The target was RelE, the mRNA-degrading toxin of the bacterial RelBE toxin-antitoxin system. Its site spanned a strand surface, the neighbouring helices and an aromatic-rich C-terminal tail.

Target sequence: MGMKYEILLTDTAREHYRGLDARGRSSVKKGLKDHLTYEPAKPSRSRIKRLRGMEHPEYRLRLDPYRIFYDVSGRTVVVLAIVPKNKTAKWLETYGVYFQWQNF

Starting binder, a 119-residue nanobody: ELQLVESGGGLVQAGGSLTVSCAASGFSFRFYEMGWSRQAPGKERELVAAILYNGRTNYADTVKGRFTISRDNAKNTLYLQMNSLKPEDTAMYYCAKIYYSDGPKVSYWGQGTQVTVSG

Here is the predicted structure of the unmutated complex.
């Protein structure tokens, strides 16, 4: 059995999670456990992608209809956002703007 | 229970420097985004500095280049170093646990520490 990672939701990701309906929360909870517990940094063709053009987020997990953005820090997966597929471009743009302090 | 306790406020002359601190407890501080807000008399609170869990920082334009936010995860402590202080910086300064929704938001405030810039 490989190294087990703790999965931690930031306050932002927790608010995203709480905004899902019951089916979405169950799907996301299961998907996080199934895909990020043991090999969160191992890219795959359809599930996990490393986001090379950005310092953060480092990774994206595909969990249709959602995309989950996260970093790996030591033995912790830090979930930064849980976003519908159709809102990912806006979220990534806003997250980058957040780093630039444009709408404080 | 979650607590944010600010300290280090005081009276300082324009052009001077001051560091305020925030002791955090009741949560896993190192993994959360933190910030400093301020409220001048008769004004709305404004977030002036933010630091992500991984150490990246952002600042409001009004303080950029003068203020530095930092954190010590071993001591669960957040700092704001304020240089080149102006009378306009006079405010109650609040430690804040933040999140991002439609812009940055605050999930929890401390009690605040008063910074007064004279001259």
């Amino acid at each position: 059995m490989g190294m087990k990672y703790e999965i931690l939701l930031t306050d932002t990701a927790r608010e995203h999670y709480r905004g899902l309906d019951a089916r979405g929360r169950s799907s996301v909870k299961k998907g996080l456990k199934d895909h990020l517990t043991y090999e969160p940094a191992k890219p795959s063709r359809s599930r996990i992608k490393r986001l090379r053009g950005m310092e953060h987020p480092e990774y994206r997990l595909r969990l249709d209809p959602y995309r989950i953005f996260y970093d790996v820090s030591g033995r912790t997966v830090v979930v930064l956002a849980i976003v519908p597929k159709n809102k990912t471009a806006k979220w990534l743009e806003t997250y980058g703007v957040y780093f630039q302090w444009q709408n404080f | 229970e979650l607590q944010l306790v600010e300290s280090g406020g005081g009276l300082v002359q324009a052009g001077g420097s001051l560091t305020v601190s925030c002791a955090a407890s009741g949560f896993s501080f190192r993994f959360y985004e933190m910030g400093w807000s301020r409220q001048a008399p008769g004004k709305e609170r404004e977030l002036v500095a933010a630091i992500l869990y991984n150490g990246r920082t952002n600042y409001a334009d009004t303080v950029k280049g003068r203020f530095t936010i930092s954190r010590d995860n071993a001591k669960n402590t957040l700092y704001l170093q304020m240089n080149s202080l102006k009378p306009e910086d006079t405010a109650m300064y609040y430690c804040a646990k933040i999140y991002y929704s439609d812009g940055p938001k605050v999930s929890y405030w401390g009690q605040g520490t008063q910074v007064t810039v004279s001259g």

All structures and binding effects here were computed, not measured. Numbering is sequential along each chain rather than by antibody convention. Each round modified the parent, the best design up to that point.

Initially, the binder's Phe31 and Tyr53 lay on the strands, CDR3 met the helix around target Asp11, and CDR2 and framework residues held the tail.

## Round 1: Y53I

Y53I in CDR2 was expected to reduce affinity. The tyrosine had hydrogen-bonded to target Asp71 and packed against Val78 and Leu80. The variant could not be placed reliably, suggesting that hydrophobicity alone could not replace the ring and hydroxyl.

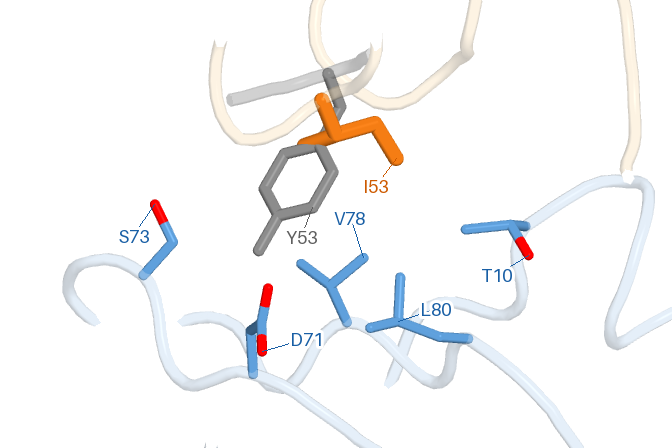
Y53I overlaid on the parent's pose, with the old side chain gray, the new one orange, and target Asp71, Val78 and Leu80 blue. These views use one predicted model apiece and draw its polar contacts as dashes; the text counts only contacts that most of the models share.

## Round 2: T57Y

Predicted affinity was essentially unchanged by T57Y in CDR2, so the parent stayed. Threonine had made no lasting contact, and tyrosine only grazed target Asn103.

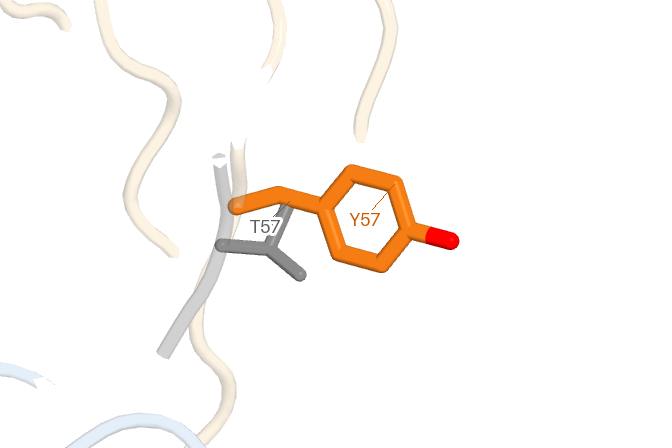
T57Y, with no target residue near enough to draw.

## Round 3: E33I/L52Y

Together, E33I/L52Y were expected to reduce affinity. Glu33 in CDR1 had brushed target Thr12, while Leu52 in CDR2 had rested on target Phe99. No dependable complex emerged, and either the lost charge or the added bulk could have been responsible.

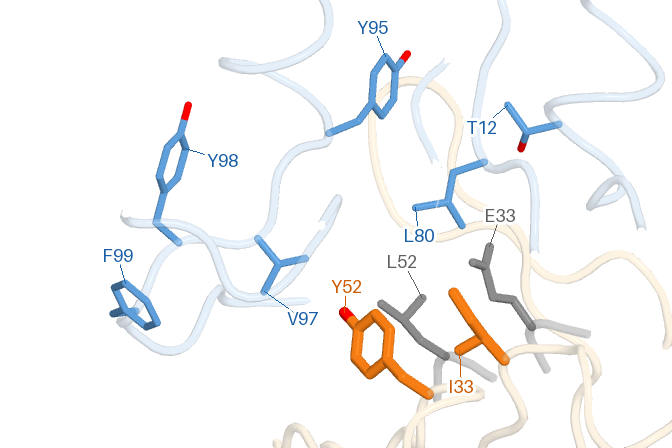
E33I/L52Y with target Thr12, Tyr95, Tyr98 and Phe99.

## Round 4: E33N/A50I

A reduction in affinity was also expected from E33N/A50I. The small Ala50 of CDR2 had sat against target Trp101, where branched isoleucine may not have fitted. The pose was uncertain, however, and replacing binder Glu33 may also have mattered.

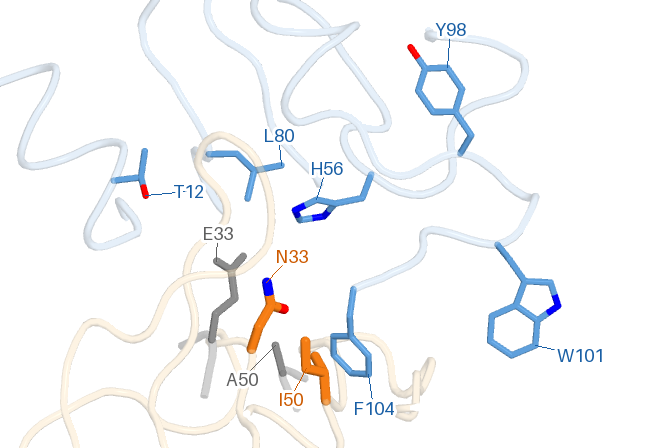
E33N/A50I with target Thr12, Tyr98 and Trp101.

## Round 5: Y53N/Y99W

Y53N/Y99W was expected to reduce affinity. Asparagine removed the ring covering target Val78 and Leu80, while tryptophan enlarged a CDR3 residue lying along target Asp11, Thr12 and Glu15. The variant had no convincing pose, and the two effects could not be separated.

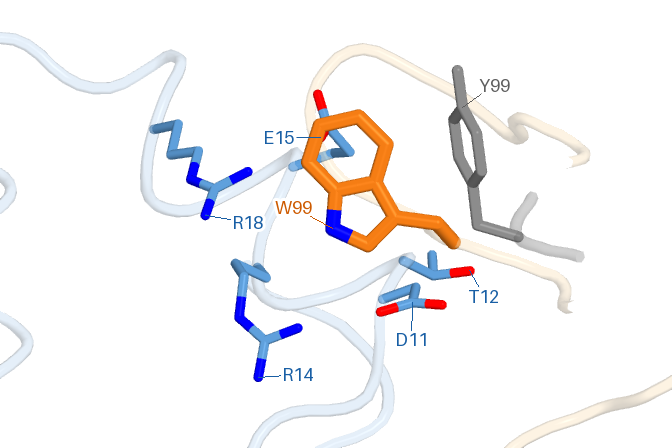
Y99W overlaid on the parent's pose, beside target Asp11, Thr12 and Glu15.

## Round 6: Y59M

With Y59M in CDR2, expected affinity held steady and the parent was retained. Tyrosine had skimmed target Trp101, and methionine was similarly peripheral beside Phe99 and Trp101.

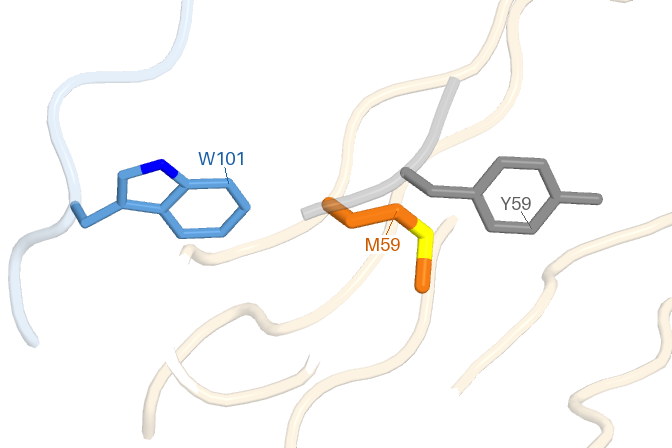
Y59M beside target Trp101.

## Round 7: P104R

The CDR3 substitution P104R was expected to reduce affinity. Proline had packed against target Phe104, whereas the arginine variant found no clear placement. A long, charged side chain may have suited that spot poorly, or the loop may have needed proline's rigidity.

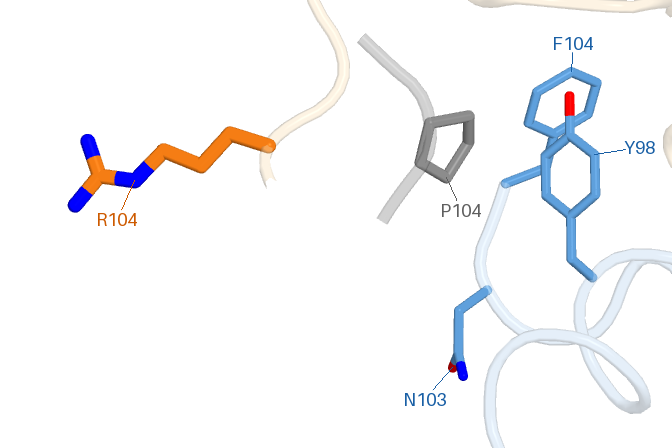
P104R overlaid on the parent's pose, near target Tyr98, Asn103 and Phe104.

## Round 8: N58T/Y100F

N58T/Y100F left predicted affinity about level and was not kept. In CDR2, the hydrogen bond from position 58 moved from the backbone of target Phe99 to that of Tyr98. In CDR3, position 100 traded packing on target Thr94 for Tyr98 but kept its backbone hydrogen bond to Thr12, which needed no tyrosine hydroxyl.

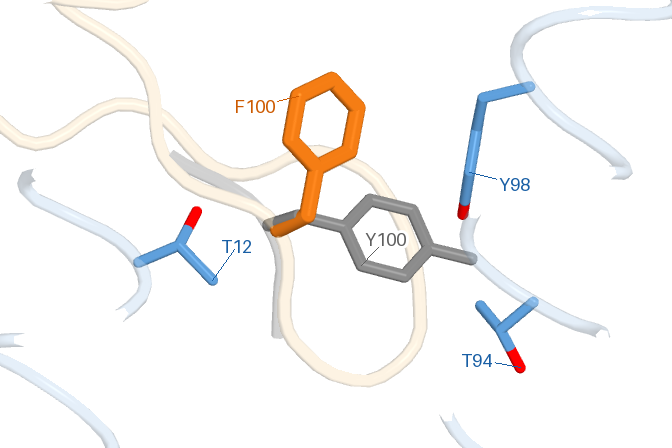
Y100F with target Thr12, Thr94 and Tyr98.

## Round 9: Y59Q

No real change in affinity was expected from Y59Q, and the parent stood. Glutamine, like tyrosine, made only glancing contact with target Trp101.

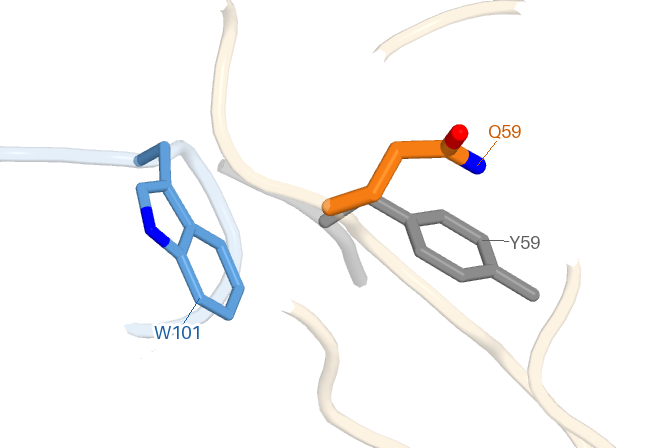
Y59Q beside target Trp101.

## Round 10: N54Y/Y59D

N54Y/Y59D in CDR2 was expected to enhance affinity and became the parent. Binder Tyr54 packed against target His56, replacing asparagine's hydrogen bond with a broader aromatic surface, while binder Asp59 scarcely reached target Trp101. Elsewhere, binder Tyr100 gained packing on target Tyr95. The contacts pointed to Tyr54, though this pair alone could not establish that.

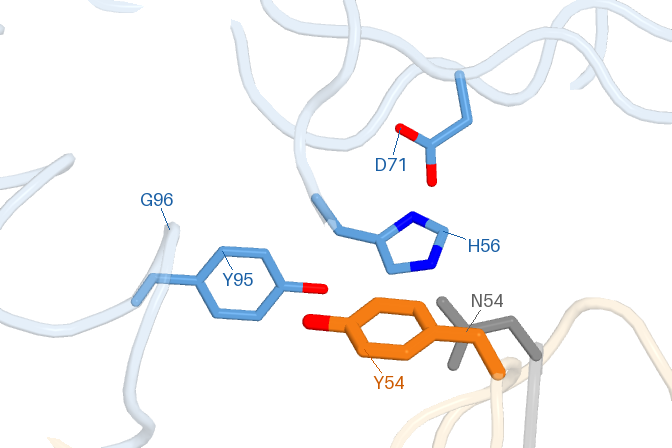
N54Y with target His56, Asp71, Tyr95 and Gly96.

## Round 11: Y54N

The reversion Y54N was expected to reduce affinity. Asparagine hardly touched target His56, and binder Glu33 and Tyr100 lost the contacts they made with target Tyr95 in the parent. Because binder Asp59 remained, this isolated a contribution from Tyr54, which was kept.

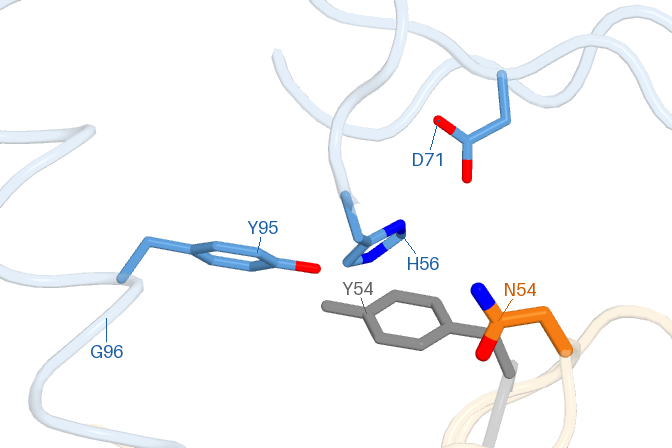
Y54N with target His56, Asp71, Tyr95 and Gly96.

## Round 12: Y99F

Y99F made little difference to expected affinity and was not adopted. Phenylalanine preserved the packing on target Asp11, Thr12 and Glu15, although packing on target Tyr95 was lost elsewhere. The hydroxyl appeared dispensable in this parent.

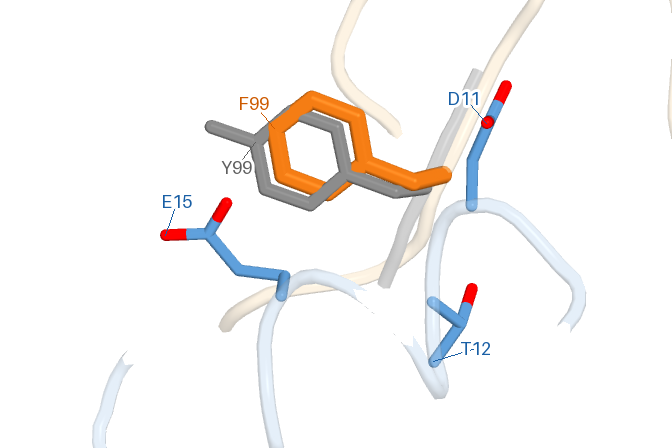
Y99F against target Asp11, Thr12 and Glu15.

## Round 13: A50R

A50R was expected to reduce affinity sharply. Alanine had lightly touched target Phe99 and Trp101, but arginine found no stable partner. The binder shifted, losing hydrogen bonds from its Glu33 to target Tyr95 and its Asn58 to the target Phe99 backbone. There was probably little room for a large, charged residue.

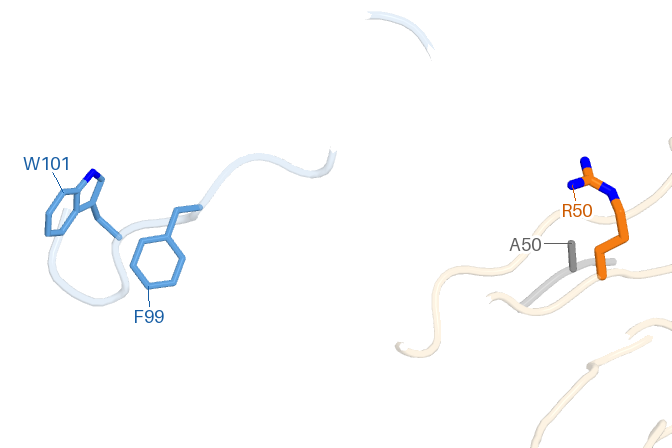
A50R near target Phe99 and Trp101.

## Round 14: Y53K

A large reduction in affinity was expected from Y53K. Lysine could in principle have paired with target Asp71, yet no credible pose resulted. As with isoleucine, the likely problem was losing a side chain that both bonded to Asp71 and covered target Val78 and Leu80.

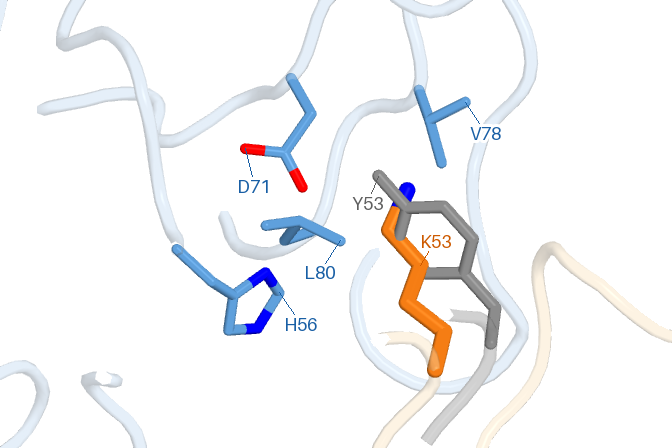
Y53K with target His56, Asp71, Val78 and Leu80.

## Round 15: E33D

E33D was expected to enhance affinity greatly and was carried forward. Glutamate had hydrogen-bonded to and packed against target Tyr95; aspartate did both with target Tyr98. The pose shifted, bringing binder Leu47 and Ala50 onto that same tyrosine, while binder Tyr100 left target Tyr95 and Phe99. Shortening the acid by one methylene apparently favored an arrangement that enclosed Tyr98.

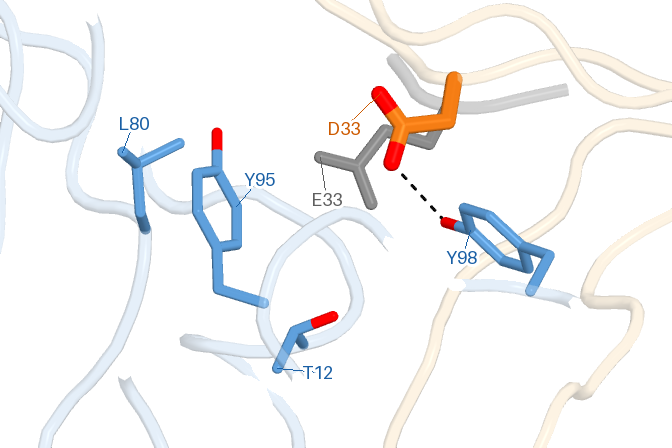
E33D with target Thr12, Leu80, Tyr95 and Tyr98.

## Round 16: A50W/L52Y

A50W/L52Y was expected to reduce affinity markedly. Both original side chains had packed on target Tyr98, and neither replacement held a steady contact. The binder moved, and its Asp33 and Leu47 also lost Tyr98. One or both of the larger rings probably crowded that tyrosine out.

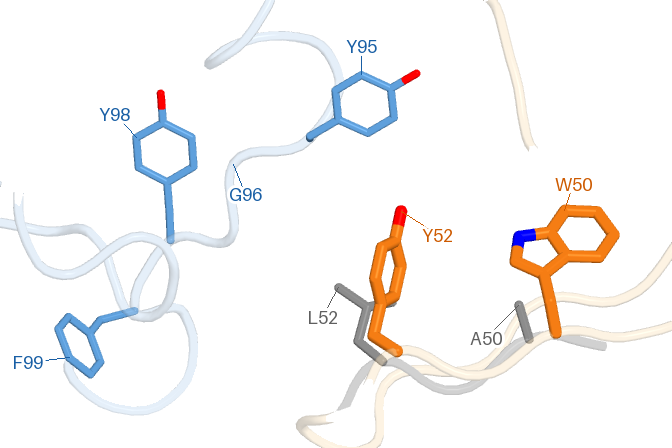
A50W/L52Y with target Tyr95, Gly96, Tyr98 and Phe99.

## Round 17: D59Y/I98L

For D59Y/I98L, a steep reduction in affinity was expected. Binder position 59 still only brushed target Phe99, and Leu98 in CDR3 packed on target Tyr98 as isoleucine had, so local contacts did not explain the result. A salt bridge from binder Lys105 to target Glu15 disappeared, but neither substitution could be singled out.

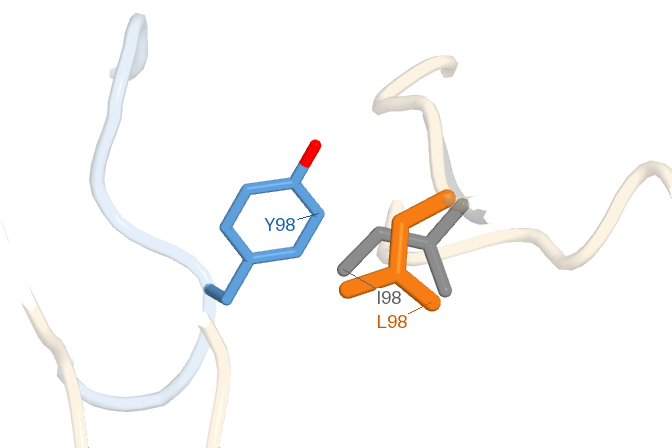
Binder I98L beside target Tyr98.

## What the predictions favored

The best design came from round 15, carried E33D/N54Y/Y59D, and was expected to bind far more tightly than the starting nanobody.

Final sequence: ELQLVESGGGLVQAGGSLTVSCAASGFSFRFYDMGWSRQAPGKERELVAAILYYGRTNDADTVKGRFTISRDNAKNTLYLQMNSLKPEDTAMYYCAKIYYSDGPKVSYWGQGTQVTVSG

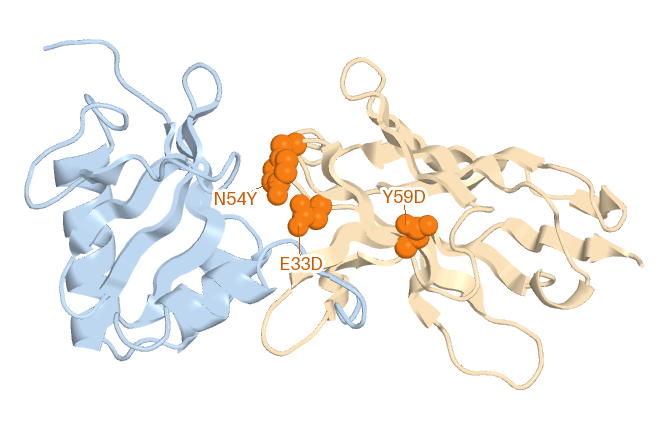
The final complex, with the target pale blue, the binder pale orange and the side chains of E33D/N54Y/Y59D as orange spheres.

At the tail, the predictions favored enclosing target Tyr98 with a short acid at binder position 33, a small Ala50, and the aliphatic Leu47, Leu52 and Ile98. On and beside the strands they favored binder aromatics: Phe31 on target Leu8 and Val78, Tyr53 bonded to target Asp71, and Tyr54 against target His56 and Tyr95. The acidic helix suited an aromatic ring at binder position 99 and positive charges, with binder Lys97 and Lys105 pairing with target Asp11 and Glu15, although neither lysine was varied.

Single substitutions at the binder's peripheral positions 57 and 59 offered little. The predictions argued against replacing its Tyr53, reverting Tyr54, putting arginine at 104, or adding bulk at 50 and possibly 52, which was only ever changed alongside another residue.